The target was a plant inosine triphosphate pyrophosphatase, with the sequence: MALLGARGSGLVLPKPVTFVTGNAKKLEEVRAILGSSIPFQSLRLDLPELQGEPEEISKEKAKLAALQVNGPVLVEDTCLCFNALKGLYNLLMAYEDKSAYALCSFSFSTGPSVEPITFLGKTPGKIVPARGPTDFGWDAMFQPDGYDQTYAEMPKEEKNRISHRSRALALVKSHFAEAGYTFQTNSL

The starting design was a 65-residue minibinder: SPNIKIEKYTLKEAGMTIDAERQEDLDDGVVLWKIVVRDDSNDTDEDDRNSAPVLQSFLAYLATL

This is the structural model for those sequences.
Amino acid sequence: MALLGARGSGLVLPKPVTFVTGNAKKLEEVRAILGSSIPFQSLRLDLPELQGEPEEISKEKAKLAALQVNGPVLVEDTCLCFNALKGLYNLLMAYEDKSAYALCSFSFSTGPSVEPITFLGKTPGKIVPARGPTDFGWDAMFQPDGYDQTYAEMPKEEKNRISHRSRALALVKSHFAEAGYTFQTNSL
Amino acid sequence: SPNIKIEKYTLKEAGMTIDAERQEDLDDGVVLWKIVVRDDSNDTDEDDRNSAPVLQSFLAYLATL
């Protein structure tokens, strides 16, 4: 592991963290959830479409992004998993079992050739006919367990307390607090 | 072949990849599908606005099979 500075003194990162996204709504949510605890910049990259589990996908995307950025990256992969019954579409809904959930995987790498660390957040729920604004992905169709509202119907602060993304980001924040990363500054 | 049973469908649209995999044929001709919707990290505001209708249309399509 290239943990120069990781020998108990905290790793010194050569650049600010780049959150790789081209999606403005995801960026807004990440900014709201992270606040100022992890300074970052965003950048859209044309990464290949990958196949696999969300953890594997976000990890591979982090490796590719770190090479292009030549620095620390945070990448995200989100999926929604549910069951559907053919022939019951008008009554179709996600069944409330362990497989009906929204899943967010963040992967963080400090730089090129560094194995990424993956953080998973999972929110169980069900798929319902759309309710609320339809301007952010499938939020209007996802109703988390324990709520009468879809993500789209929920106040943003309430969503951000229980969402798959906020749960994954809580782990990212814990990792940064434990690792003690600092950022290189140039003395001119 | 008119007797081919498709086990998996994939749709890539509106910044999503939607995979449907046939899990189980139930009584009375009902079929259980597992659906995984993966979001593109670079999807646009237009993609976000189209995601719910695209997903609903895909589910309607599965119902015709």

The site centred on the target strand from Thr78 to Lys86, which paired with the binder's third strand through backbone hydrogen bonds. The following binder loop faced a polar region around target Asn23 and Glu49, while the binder helix covered target Phe82, Gly137 and Met141. All structures, and all judgements of whether a mutation strengthened, weakened or maintained binding, came from computation rather than experiment. Below, mutated residues belong to the binder and their contact partners to the target.

The first mutant had tyrosine in place of Trp33, and phenylalanine in place of both Ile35 and Val36. These strand residues had met Ala84, Phe82 and Cys81. It scored far below the starting design. Tyr33 reached Lys86 and Phe36 added Glu53 and Cys79, but binder Asp39 lost its backbone bond to Thr78, suggesting that the combination disturbed strand pairing.

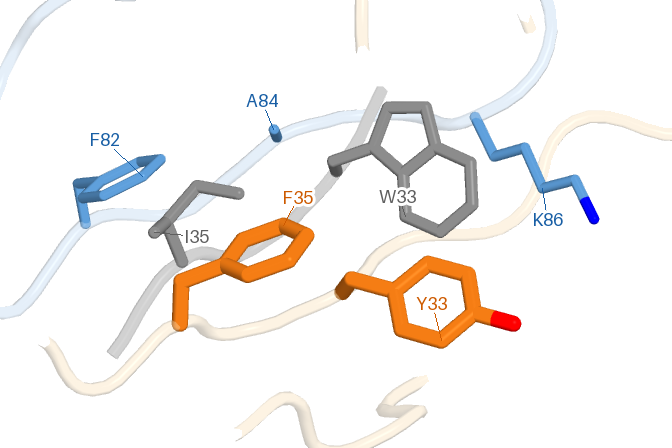
Phenylalanine in place of Ile35 and tyrosine in place of Trp33, with old side chains gray, new ones orange, and target Phe82, Ala84 and Lys86 blue. The close-ups each come from a single predicted structure, whose polar contacts are dashed; the text follows the consensus of the predictions, so the two can differ.

Isoleucine in place of Gln56 altered a helix residue that rested on Met141. Predicted binding was greatly reduced, and the binder could not be placed reliably. A beta-branched side chain may have suited this helical position poorly.

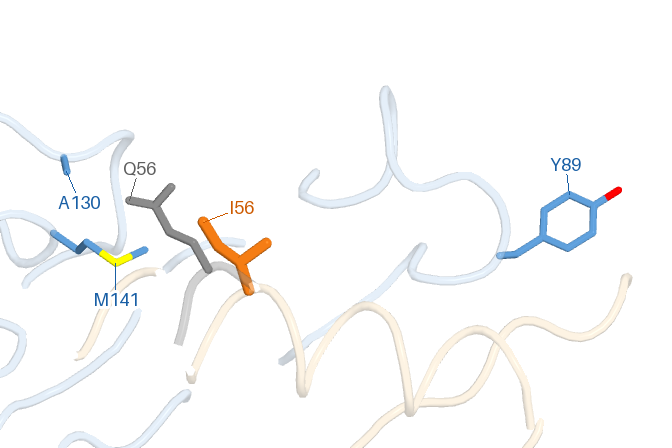
Isoleucine in place of Gln56, with target Tyr89, Ala130 and Met141.

Aspartate was tried in place of Lys34, a strand residue that only grazed Phe82 and Asn83. The modelled interface improved, and this became the best design so far. Asp34 formed a hydrogen bond to Asn83, probably because a short polar side chain could meet that neighbour across the paired strands.

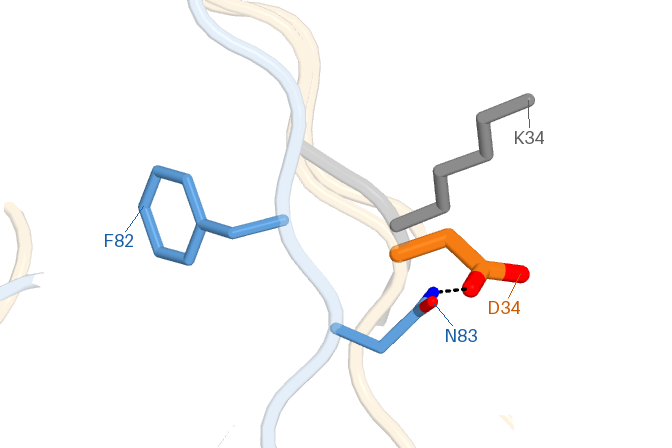
Aspartate in place of Lys34, with target Phe82 and Asn83.

Histidine in place of Asp40 removed a negative loop charge lying against Glu49. Predicted binding was essentially unchanged, and Asp40 stayed. Histidine also touched Glu49, so the like charges had apparently cost little.

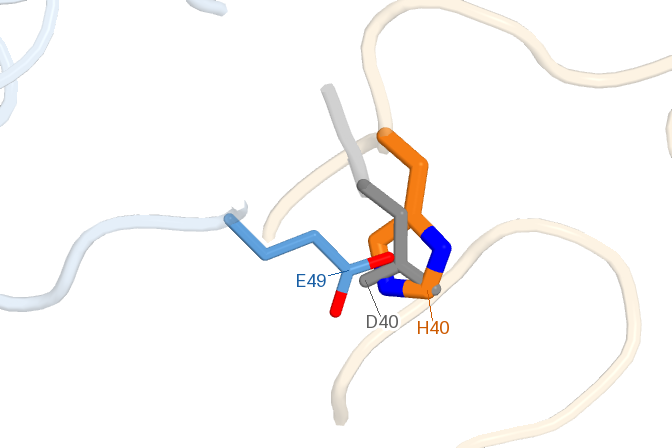
Histidine in place of Asp40, beside target Glu49.

Phenylalanine in place of Leu59 enlarged a helix residue in contact with Phe82 and Tyr95. Predicted affinity was much lower, and no dependable binding mode emerged. The rigid ring may have overfilled a space that accommodated leucine.

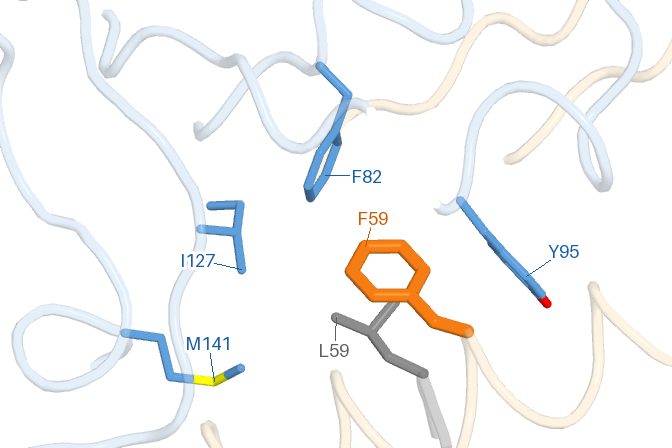
Phenylalanine in place of Leu59, with target Phe82, Tyr95, Ile127 and Met141.

The next mutant combined glutamine in place of Asp39, arginine in place of Asn42 and leucine in place of Ser51. Asp39 had formed a salt bridge with Lys26 and paired with Thr78, Asn42 had bonded to the Leu47 backbone, and Ser51 had touched Gly137. The modelled interface deteriorated sharply. The binder shifted, and although Arg42 gained a salt bridge with Glu49, Gln39 held Lys26 by only a hydrogen bond and Leu51 made little contact. No single mutation could be blamed.

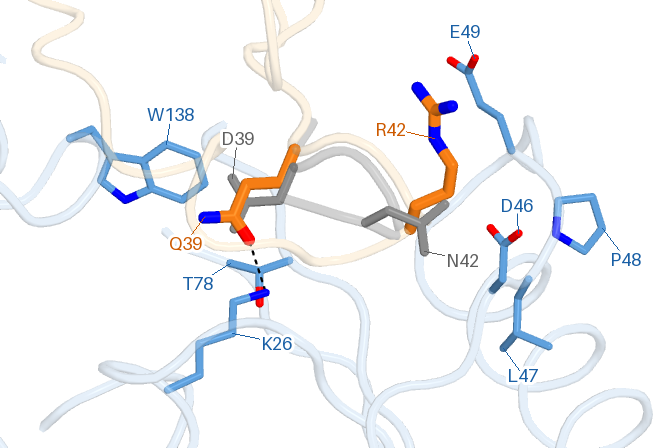
Glutamine in place of Asp39 and arginine in place of Asn42, with target Lys26, Pro48, Glu49 and Trp138.

Asparagine in place of Asp34 neutralised the side chain bonded to Asn83. This mutant scored about level with the best design so far, which kept aspartate. The hydrogen bond survived, implying that it mattered more than the negative charge.

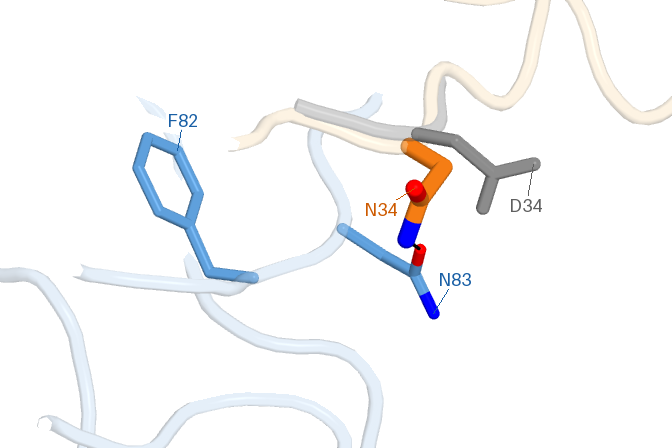
Asparagine in place of Asp34, with target Phe82 and Asn83.

Methionine was put in place of Leu55, which lay against Met141 from the helix. Predicted affinity was lower, even though methionine also reached Leu80 and Trp138. The added contacts did not explain the loss, although ordering a more flexible side chain may have carried a cost.

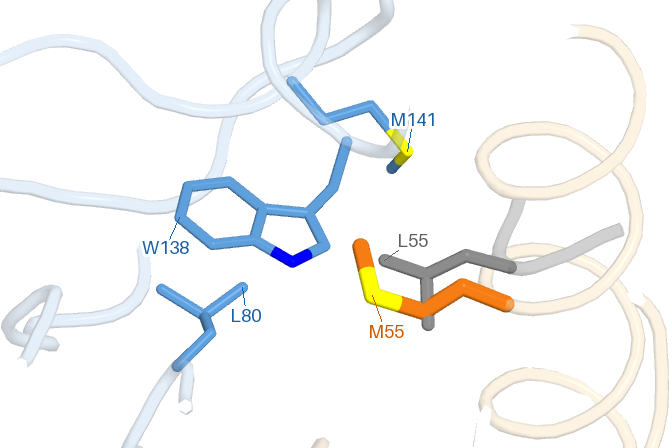
Methionine in place of Leu55, with target Leu80, Trp138 and Met141.

Tyrosine in place of Ile35 changed a strand residue that both paired with Phe82 and leaned on it. The mutation was predicted to diminish binding severely, leaving the binder's position uncertain. A large ring with a polar hydroxyl probably fitted this hydrophobic contact poorly.

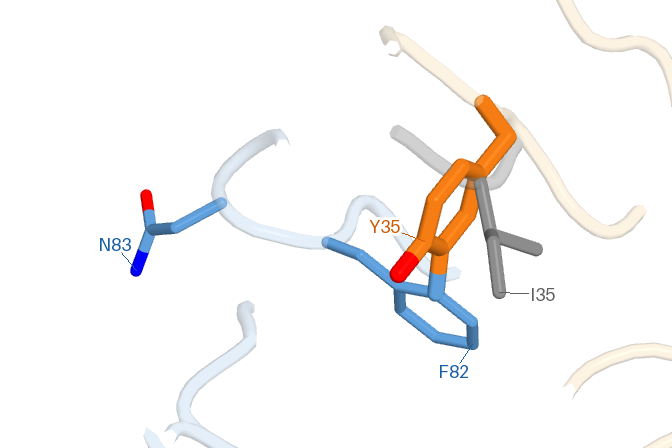
Tyrosine in place of Ile35, with target Phe82 and Asn83.

Alanine in place of Asp43 trimmed a loop residue that had a hydrogen bond to Asn23 and a salt bridge with Lys26. Predicted binding was improved, and the mutation was carried forward with Asp34. Ala43 held Asn23 through its backbone, while binder Asp39 regained contact with Thr78 and a hydrogen bond to Trp138. Removing one of two carboxylates near Lys26 may have let the other settle better.

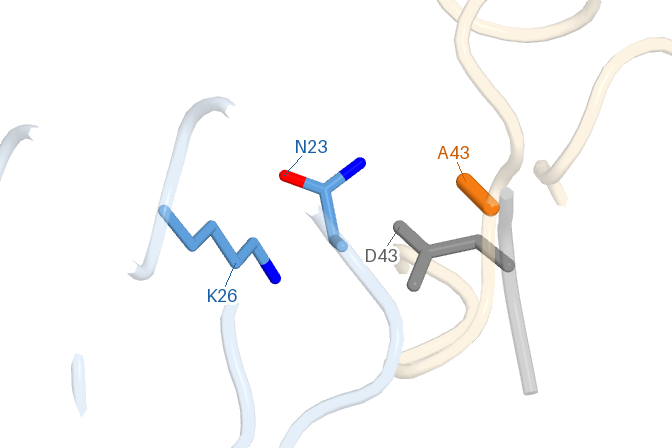
Alanine in place of Asp43, with target Asn23 and Lys26.

Tryptophan was introduced in place of Ala63, a residue late in the helix with no consistent target contact. The mutant scored far below the best design so far and gave no trustworthy complex. There may have been too little room for an indole ring.

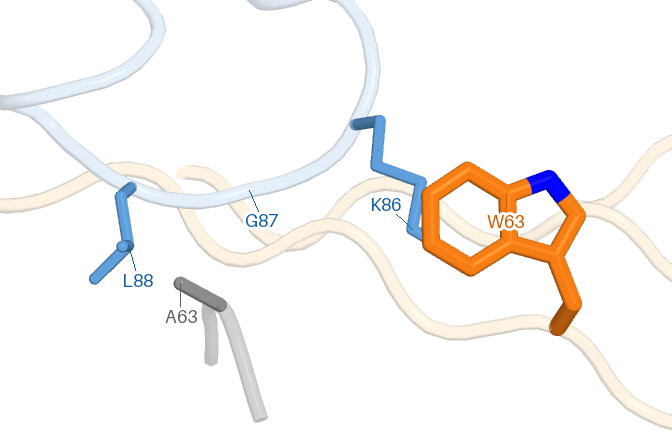
Tryptophan in place of Ala63, superimposed on the earlier design's pose, with target Lys86, Gly87 and Leu88.

Methionine in place of Ala43 lengthened the residue whose backbone bonded to Asn23. Predicted affinity was about the same, and alanine was retained. The backbone bond persisted, suggesting that the earlier gain came from losing aspartate rather than from alanine's small size.

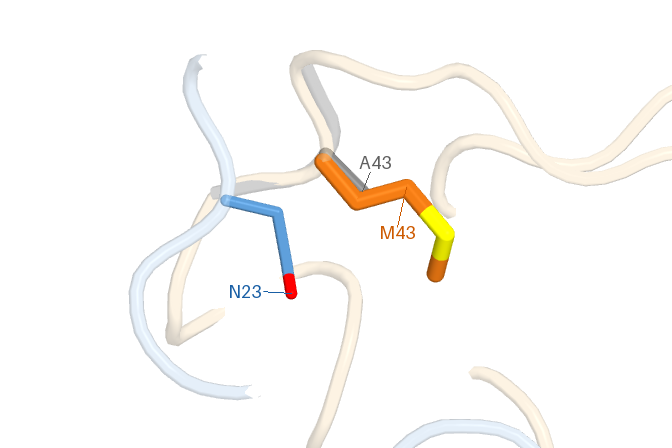
Methionine in place of Ala43, beside target Asn23.

Arginine in place of Ala52 put a long, charged side chain where the helix met Thr134 and Met141. The modelled interface deteriorated. Arginine kept both contacts and added Ala130, but the salt bridge from binder Asp39 to Lys26 disappeared. Its bulk may have hindered close seating of the helix.

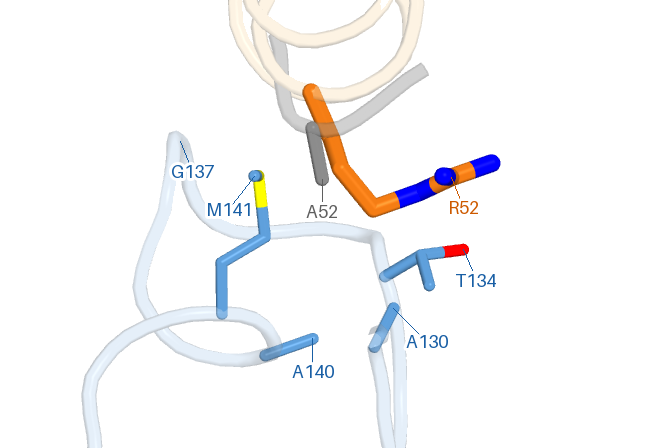
Arginine in place of Ala52, with target Ala130, Thr134 and Met141.

Leucine was tried in place of Trp33, whose backbone paired with Ala84. Predicted binding was strongly reduced. Leu33 lost that bond and only brushed Asn83 and Ala84, while binder Ser41 lost its backbone bonds to Thr21, Gly22 and Asn23. Tryptophan may have helped to hold the strand in position.

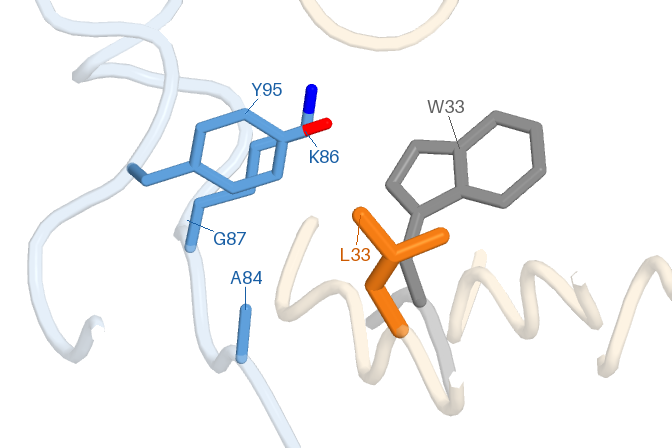
Leucine in place of Trp33, with target Ala84, Lys86, Gly87 and Tyr95.

Another mutant carried methionine in place of Ile35, and tyrosine in place of both Asp39 and Arg49. Ile35 had touched Phe82, Asp39 had engaged Lys26, Thr78 and Trp138, and Arg49 had rested on Asp135. Predicted affinity was far lower. Met35 and Tyr49 kept the former contacts, whereas Tyr39 lost the bonds to Lys26 and Trp138. That loss was a plausible cause, though it was not tested alone.

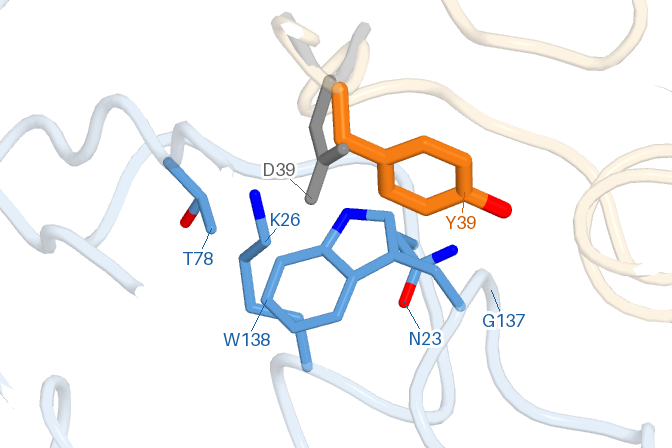
Tyrosine in place of Asp39, with target Lys26, Thr78, Gly137 and Trp138.

Leucine in place of Ala63 returned to the helix position that lacked a steady partner. It was predicted to diminish binding greatly, and the complex could not be modelled with confidence. As with tryptophan, crowding was the likely reason.

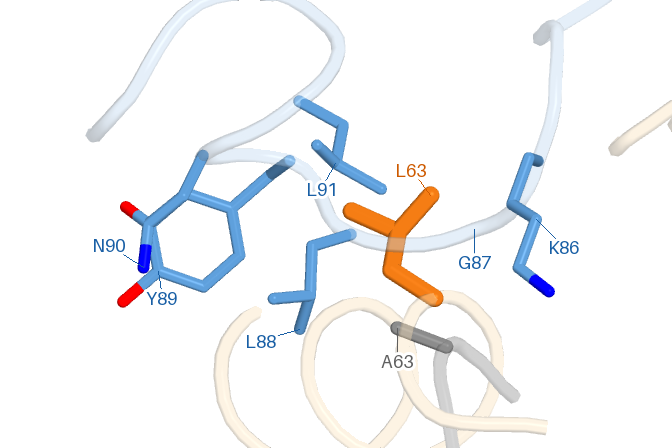
Leucine in place of Ala63, superimposed on the earlier design's pose, with target Lys86 through Leu91.

Leucine in place of Ile35, histidine in place of Asn42 and tyrosine in place of Gln56 were tested together. Ile35 had lain on Phe82, Asn42 had hydrogen-bonded to Gly22, Leu45 and Asp46, and Gln56 had met Met141 and the Ala130 backbone. This mutant scored far below the best design so far. Without a reliable structure the cause remained unclear, although both amides had made hydrogen bonds that rings might not reproduce.

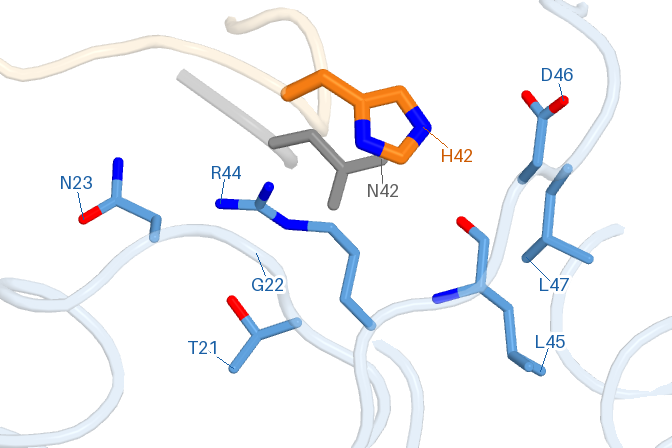
Histidine in place of Asn42, with target Gly22, Arg44, Leu45 and Asp46.

Arginine in place of Leu32 was combined with aspartate in place of Ser41 and alanine in place of Ser51. Leu32 had touched Leu85, the Ser41 backbone had bonded to Thr21, Gly22 and Asn23, and Ser51 had sat against Gly137. Predicted affinity was higher, and all three were kept. Arg32 and Ala51 preserved the old contacts, while Asp41 gained a salt bridge with Lys61 despite lying near Asp77. The new charge pair may have helped, but its contribution was not isolated.

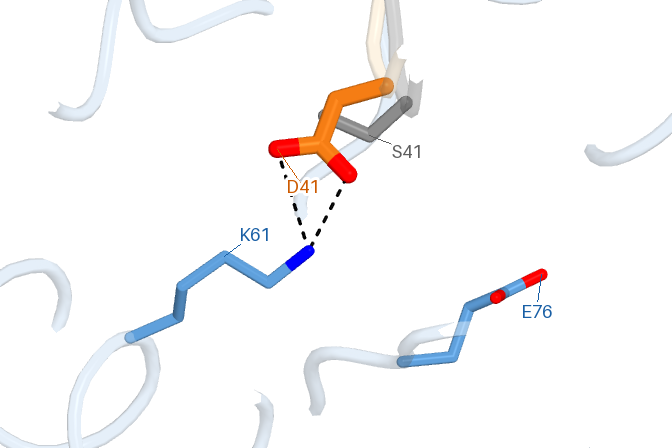
Aspartate in place of Ser41, with target Lys61 and Glu76.

The best design overall carried Arg32, Asp34, Asp41, Ala43 and Ala51, and scored far above the starting design. Its sequence was: SPNIKIEKYTLKEAGMTIDAERQEDLDDGVVRWDIVVRDDDNATDEDDRNAAPVLQSFLAYLATL

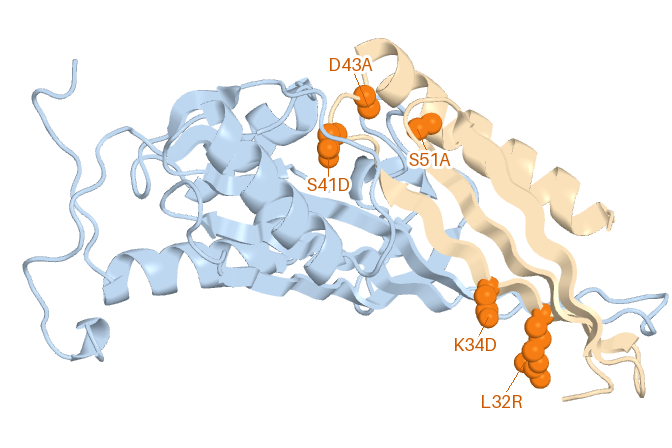
The final complex, with the target pale blue, the binder pale orange and side chains that differ from the start as orange spheres.

The predictions favoured a binder strand, from Val31 to Asp39, paired along target Thr78 to Lys86. It did best with tryptophan at 33, a short hydrogen-bonding residue at 34 facing Asn83, isoleucine at 35 against Phe82, and aspartate at 39 engaging Lys26 and Trp138. In the binder loop, they favoured an uncharged residue at 43 and tolerated histidine at 40. Aspartate at 41 near Lys61 and asparagine at 42 also appeared suitable, although these positions, like 39, were varied only in combination.

On the binder helix, the predictions favoured alanine at 52 and 63, leucine at 55 and 59 against target Met141 and Phe82, and glutamine at 56. They argued against enlarging these helix residues, putting isoleucine at 56 or leucine at 33, and placing an aromatic ring at 35. Larger side chains often touched more of the target without improving predicted binding.